The target is a DUF4142 domain-containing protein from Pseudomonadota, possibly a single domain of a longer protein. The binding site is mostly helical, with nonpolar side chains among charged ones and a short stretch of loop. The binder is a 66-residue minibinder. All structures and binding outcomes here are computed predictions, and none comes from an assay.

Target sequence: MKHSIRNVALSIAVFLSMASGMASAGVLNDATIFSIFDQANMADITTARIGIKKAHSKEVRELAQMVVADHEAVQHMGRELATKLGVTPLPPDNDKSVENLAKAIANLDGKNGAEFDKAYLLYEIGFHQSVIDAIKGALLPAIKDDQFKALMTKVLPGFEHHLAATKVAAKKLGIQVM

Starting binder: MTQKEFYERLDEAELRIVNGDEEVDLETLEEIFANLDVPPPKEPEKRFKRGEALYYLFWERAHANQ

Folding the sequences together gives this model.
Amino acid sequence: MKHSIRNVALSIAVFLSMASGMASAGVLNDATIFSIFDQANMADITTARIGIKKAHSKEVRELAQMVVADHEAVQHMGRELATKLGVTPLPPDNDKSVENLAKAIANLDGKNGAEFDKAYLLYEIGFHQSVIDAIKGALLPAIKDDQFKALMTKVLPGFEHHLAATKVAAKKLGIQVM
Amino acid sequence: MTQKEFYERLDEAELRIVNGDEEVDLETLEEIFANLDVPPPKEPEKRFKRGEALYYLFWERAHANQ
């Protein structure tokens, strides 16, 4: 009980750190939002590829496969649109997303078996919640180009679907989530 | 190199690191950086944890957009 509560509390702290890093990016314009979106997709693709390699359960492996495929597709859409609009993505000032990803990967690489599955699912829940909150609360309101706003609106349900599917996988494996 | 070509090489580099061993040797990282046409990291280490290698890879992505 206390050990499980402490593990959940650690995952929440990682979640809040990621959300704070994205939310505190300073001035948001279309170039920085393209960069934030590309990096968010890259982070989930990278961790889900590790998930495919190290998953203990079929539930985690199948979830990770879906996450890679879907996020590669939407990352490609974002990159194509930035090129079409002549926008070069530019990381926001004080961008901590790369450092946070490296810490997440180190945590996942340090775990195996059922402990890997648990760490992966808790990371995915926290990461997707953070990204959904950022899209709704910061990114969509700040996007100026109508085509980019339409793209972000179009892809948001996919992030929500991934969060829901991740929570279903966690419940099926007996993992308590917040 | 075009932005599209840079992204393709970046994606190939990420895949090579993720699909490889949990440790990456310096020679492999230097090859990856050469393919991106960016200088290799100036690190004394001969081997890197996968997360460290990806940190340097994605850090160079941020600089390439300056």

At the start, binder L15 and V18 in helix 1 lie against target R49, and the backbone of binder residues 18 to 20 hydrogen-bonds to target K53. In binder helix 3, L54, Y55 and F58 cover a patch formed by target M42, V98, E99, L101, A102 and I105. Salt bridges join binder E22 to target K54 and binder R50 to target D109.

Substitutions are always in the binder, and each mutant is built on and compared with the parent sequence, meaning the best design so far.

## Mutant 1: E52D and F58R

With E52D and F58R, the binder is predicted to hold the target less firmly. Binder E52 has no lasting target contact, whereas F58 rests on target M42, V98 and L101. Trading that ring for a charge may be the costlier change, but the mutant has no reliable pose to inspect. Neither substitution is kept.

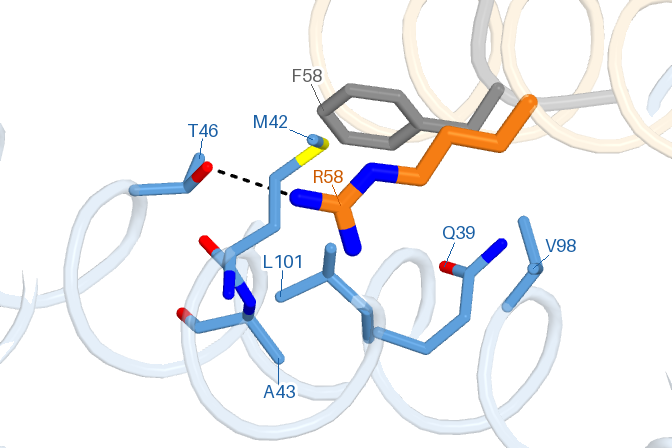
F58R near target M42, V98 and L101, with the old side chain in gray, the new one in orange and target residues in blue. Each close-up shows one of several predicted models, with close polar atoms joined by dashes; only those that persist from model to model count as bonds in the text.

## Mutant 2: L15K and N65K

The predicted effect of L15K and N65K is favorable for binding. Binder K15 leans on target R49 as the leucine does, presumably through its hydrocarbon stem, while position 65 gives up a faint contact with target T88, P89 and L90. Binder E14 gains packing against target R49 and binder V18 against target I50, though binder E22 stops packing against target D109. Neither substitution can be credited alone, and both enter the parent sequence.

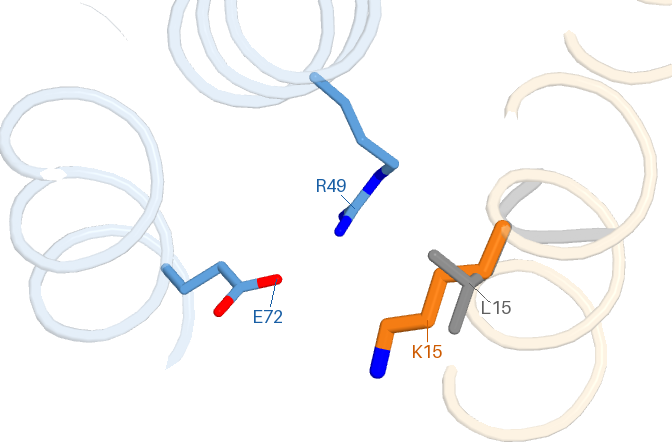
L15K beside target R49 and E72.

## Mutant 3: E22P and F58R

As a result of E22P and F58R, much predicted affinity is lost. Proline cannot make the salt bridge from binder E22 to target K54, and arginine replaces a ring lying on target M42, T46, V98 and L101. No dependable pose emerges, but F58R is common to both setbacks so far, suggesting that it fits poorly in these surroundings. The parent sequence stands.

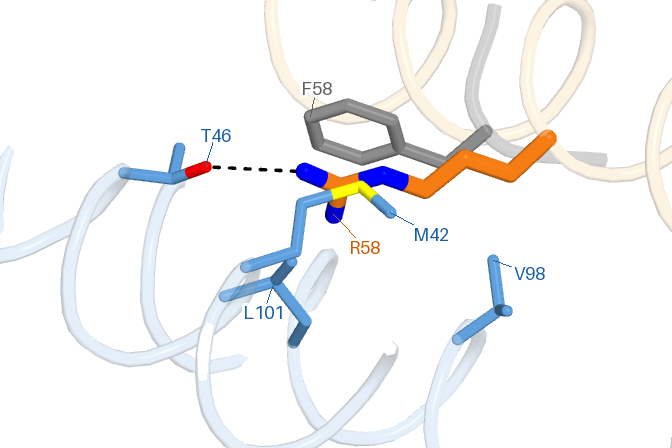
F58R among target M42, T46, V98 and L101.

## Mutant 4: F58R and R61I

For the binder carrying F58R and R61I, association is predicted to be favored over the parent sequence. Binder R61 originally pairs with target D38 and touches target M42, close to the like charge of target R79. In the mutant, I61 makes no steady contact, and R58 takes over those interactions while also touching target V98.

The pose shifts. Binder Q3 gains a hydrogen bond to the backbone of target V87, and binder V18 reaches target T46. Binder E14 loses its contacts with target T46 and R49, and binder K15 comes near the charge of target R49.

A plausible reading is that this region accommodates one binder arginine, while two, a helical turn apart, crowd positive charge near target R79. That would fit mutants 1 and 3, which retain R61. Both substitutions carry forward.

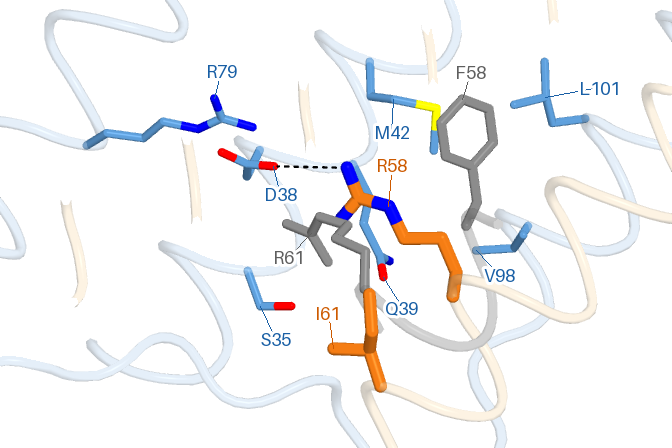
F58R and R61I near target D38, M42, R79 and V98.

## Mutant 5: R47E and Y55L

The binder with R47E and Y55L is a weaker predicted hit than the parent sequence. Position 47 loses only a glancing contact with target R6, and binder L55 touches target V98 and E99 just as the tyrosine does. The contacts do not explain the drop, although leucine offers less surface than an aromatic ring. Both substitutions are dropped.

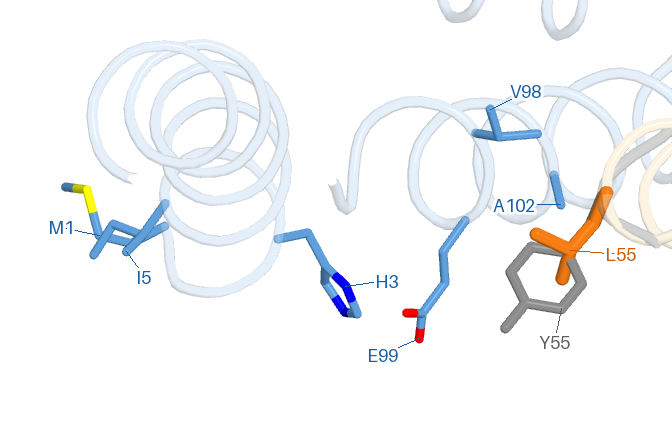
Y55L beside target V98, E99 and A102.

## Mutant 6: E45R and R58K

Given E45R and R58K, the binder is expected to bind much more loosely. Reversing the charge of binder E45 removes its salt bridge to target R6. Binder K58 still touches target M42 and V98, but lacks arginine's bridge to target D38. The pose also moves, separating binder D11 from target R79 and binder A62 from target P91. These combined losses probably account for the result, and neither substitution stays.

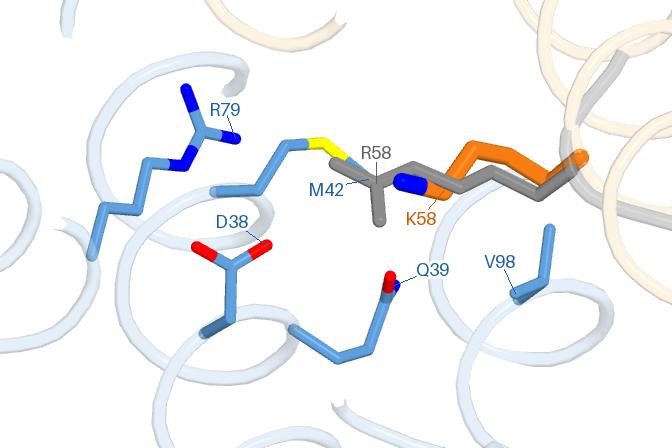
R58K near target D38, M42, R79 and V98.

## Mutant 7: Y7E and E14V

With Y7E and E14V, the modelled hold on the target is far weaker. In the parent sequence, binder Y7 lies against target R79 and binder E14 against target M42. Glutamate could in principle pair with arginine, but it lacks tyrosine's flat face, and valine is short and less suited to a helix. Either could matter, since no convincing pose is found. The pair is discarded.

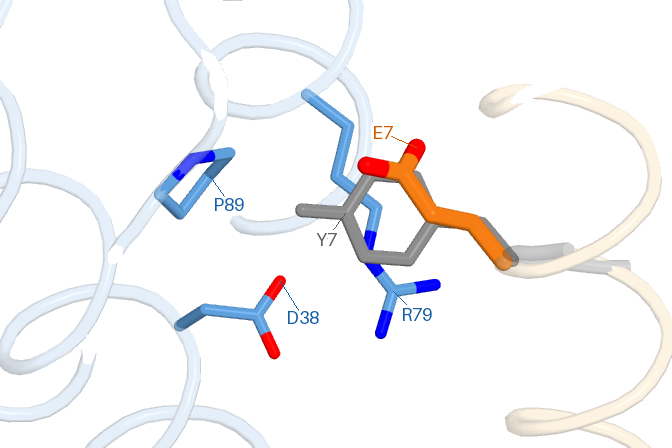
Y7E laid onto the parent sequence's pose, near target D38, R79 and P89.

## Mutant 8: K49R and R50L

K49R with R50L is computed to be strongly unfavorable for binding. Binder K49 has no regular target partner, and its replacement keeps the charge. Binder R50 both lies against target I50 and forms a salt bridge with target D109, and leucine could supply only the nonpolar contact. That makes R50L the likelier cause, though the mutant's placement is too uncertain to check. The parent sequence is unchanged.

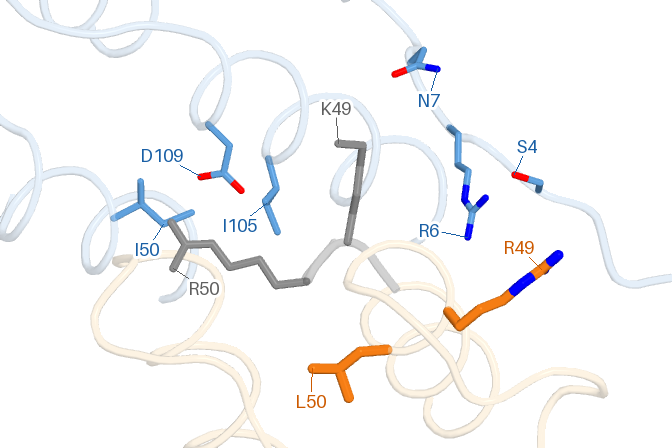
R50L and K49R laid onto the parent sequence's pose, with target R6, I50, I105 and D109.

## Mutant 9: R58A and E60Q

Following R58A and E60Q, predicted affinity falls sharply. Binder E60 makes no consistent target contact, while R58 reaches target D38, M42 and V98. Alanine has no charge and is probably too small to cover that surface. The mutant settles into no clear pose, so this remains an inference, and it is set aside.

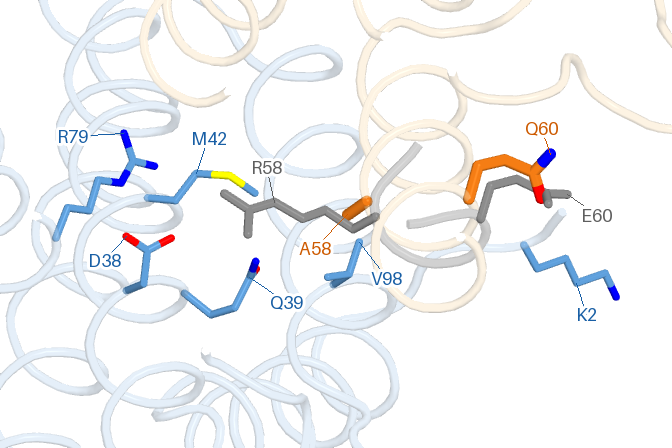
R58A and E60Q, shown with target D38, M42, R79 and V98.

## Mutant 10: E52N and R58E

With E52N and R58E, modelled association is heavily disfavored relative to the parent sequence. Binder E52 now has a salt bridge to target R6, which neutral asparagine cannot preserve. Glutamate at binder position 58 would face the like charge of target D38, and nearby target R79 apparently does not compensate. There is no trustworthy pose to separate these effects, and neither substitution is retained.

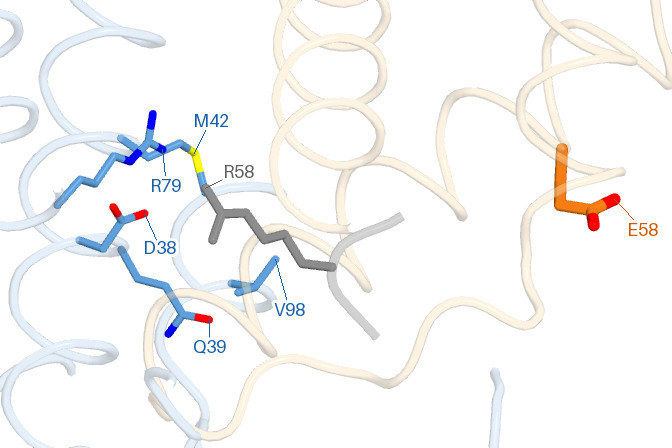
R58E laid onto the parent sequence's pose, near target D38, M42 and R79.

## Mutant 11: E22M and E52L

The E22M and E52L binder is a far weaker hit in the prediction. Two acidic side chains become nonpolar, removing the charges that pair binder E22 with target K54 and binder E52 with target R6. Losing both pairings may be too much, but with the pose unresolved, neither is shown to be essential. The parent sequence remains.

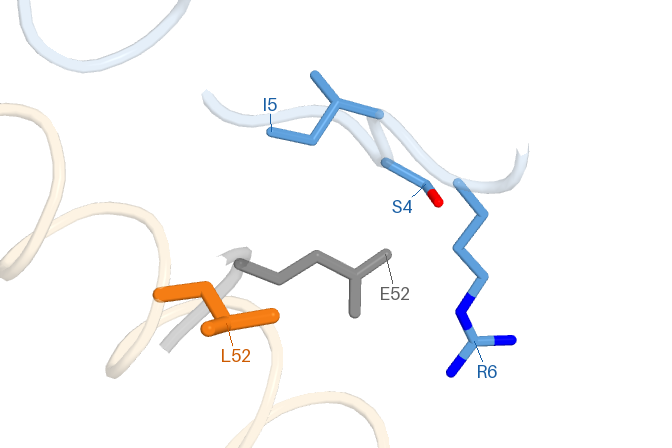
E52L laid onto the parent sequence's pose, beside target S4, I5 and R6.

## Mutant 12: K15G and E60P

For K15G and E60P, the prediction is much looser binding. Glycine removes the side chain that binder K15 rests on target R49, along with the charge repulsion. Binder E60 has no stable contact to lose, but proline interrupts helical hydrogen bonding. Both substitutions tend to destabilize helices, so the lack of a credible pose may reflect damage to the fold. Neither is adopted.

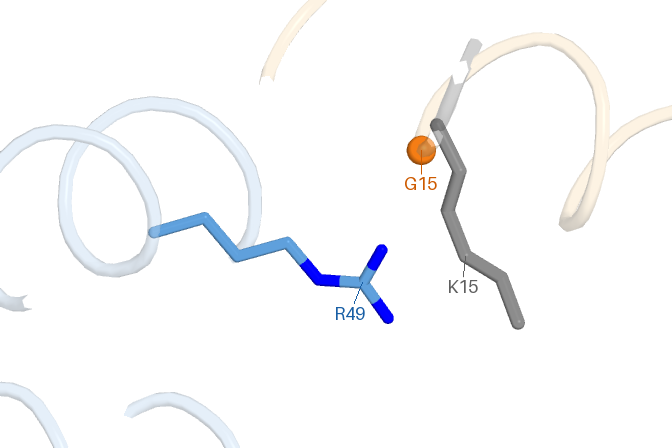
K15G beside target R49.

## Mutant 13: L54Y and Y55R

With L54Y and Y55R, the binder is predicted to grip far less firmly. Binder L54 only grazes the target, whereas Y54 packs against target L101 and I105. Binder R55 touches target A102, abandoning tyrosine's contacts with target V98 and E99.

Binder R50 gains packing against target D109, but binder Q3 loses its hydrogen bond to target V87, binder V18 leaves target R49, and binder R58 loses its bridge to target D38. The local gains seem to cost fit elsewhere, and the mutant is not kept.

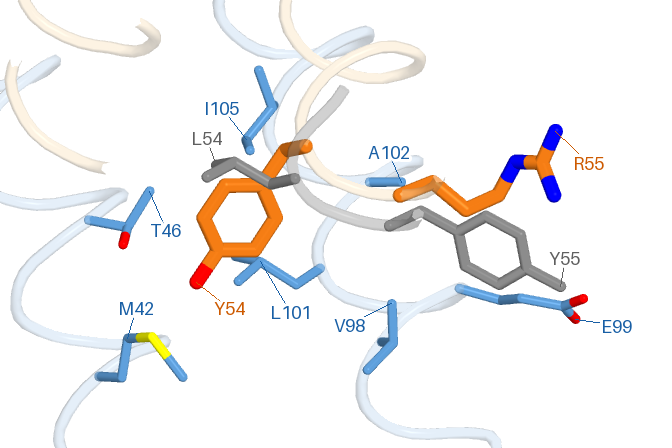
Y55R and L54Y among target V98, E99, L101, A102 and I105.

## Mutant 14: Y7H and L54M

The computed effect of Y7H and L54M is very unfavorable for binding. Histidine offers target R79 a smaller ring than binder Y7 does. Methionine replaces binder L54, which only brushes target T46, V98 and I105. These modest changes leave no well-defined pose, and the contacts do not explain so large a drop. Both are left behind.

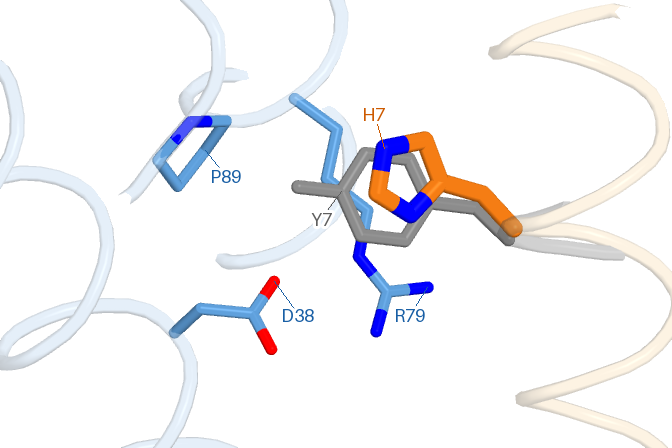
Y7H laid onto the parent sequence's pose, near target D38, R79 and P89.

## Mutant 15: E14M and L54P

As a result of E14M and L54P, a large amount of predicted affinity is lost. Methionine could plausibly maintain the contact between binder E14 and target M42. Proline at binder position 54, however, is likely to distort helix 3, which carries much of the interface. No firm pose is available to confirm this, and the parent sequence stays.

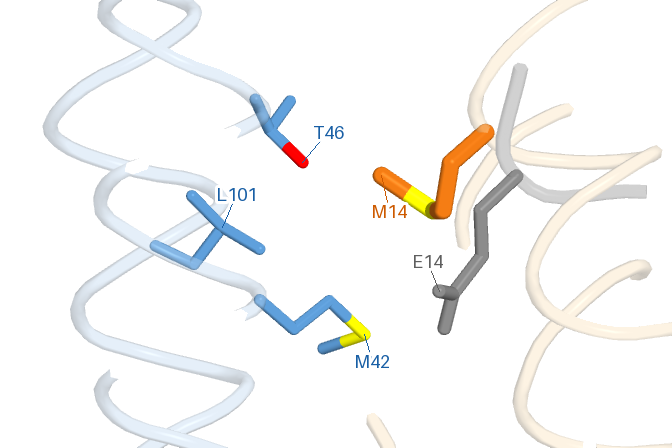
E14M near target M42, T46 and L101.

## Mutant 16: E45F and Q66N

For the binder carrying E45F and Q66N, predicted association is disfavored relative to the parent sequence. Binder F45 loses glutamate's packing and salt bridge with target R6. Position 66 merely exchanges a slight touch on target D93 for one on target L90. The lost charge pair is the more likely cause, consistent with mutant 6. Neither substitution carries forward.

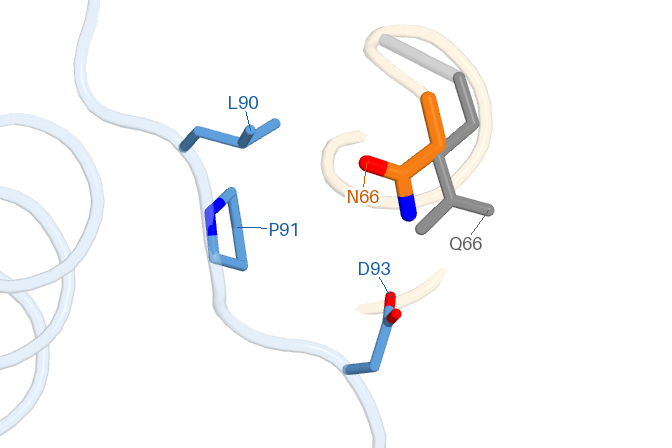
Q66N near target L90, P91 and D93.

## Mutant 17: E22P and R58H

The binder with E22P and R58H is a stronger predicted hit than the parent sequence. Binder P22 gives up the salt bridge to target K54, but also removes a negative charge near target D109, which it now only skims. Binder H58 keeps the packing against target M42 and V98, losing both the bridge to target D38 and the repulsion from target R79. Binder L54 gains contact with target T46.

Relief from like charges and a compact ring at position 58 may outweigh the two lost bridges, though the contributions cannot be separated. Both substitutions are kept.

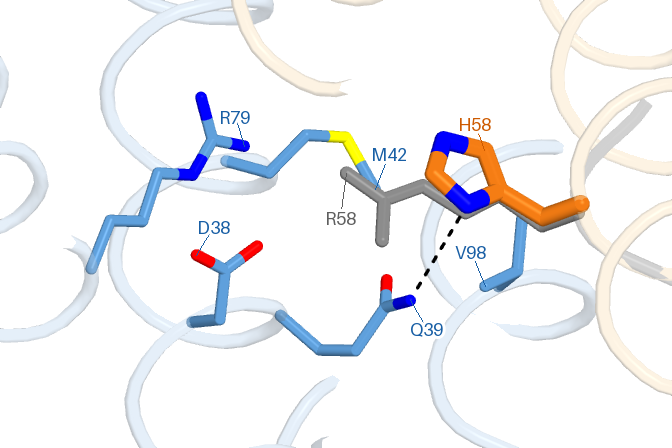
R58H near target D38, M42, R79 and V98.

## The best design and what the target favors

Mutant 17 is the best design overall. It differs from the start by L15K, E22P, F58H, R61I and N65K, with far better predicted binding and a confidently modelled interface.

Final binder: MTQKEFYERLDEAEKRIVNGDPEVDLETLEEIFANLDVPPPKEPEKRFKRGEALYYLHWEIAHAKQ

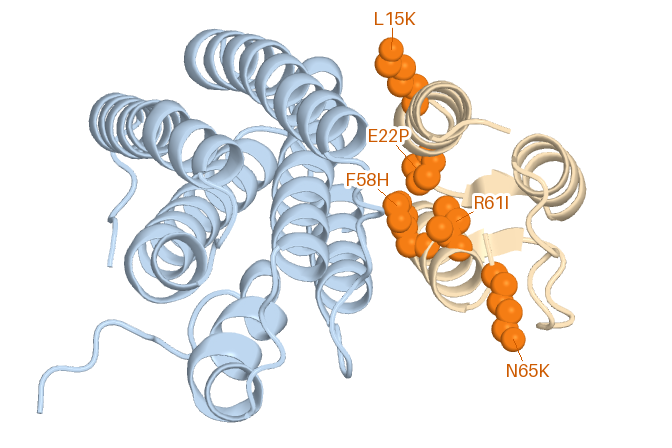
The final complex, with the target in pale blue, the binder in pale orange and side chains that differ from the start as orange spheres.

Along binder helix 1, the predictions favor a polar Q3 that hydrogen-bonds to target T83 and the V87 backbone, plus tyrosine at 7 and an acid at 11 against target R79. They also favor a long side chain at binder position 15 against target R49, nonpolar V18 on target T46 and I50, and binder N19 contacting target K53.

In binder helix 3, the preferred set is arginine at 50 for target I50 and D109, leucine at 54 for target T46, tyrosine at 55 for target V98 and E99, and a small A62 against target P91. Binder position 58 appears to need enough bulk to cover target M42 and V98. Histidine serves in the best design, and arginine succeeds only alongside R61I.

The predictions argue against arginines at both binder positions 58 and 61, alanine or glutamate at 58, proline or glycine within the helices, and removing the acids at binder positions 45 and 52. Salt bridges to target D38 and K54 appear dispensable. Since every mutant pairs two substitutions, these preferences for individual positions remain inferences.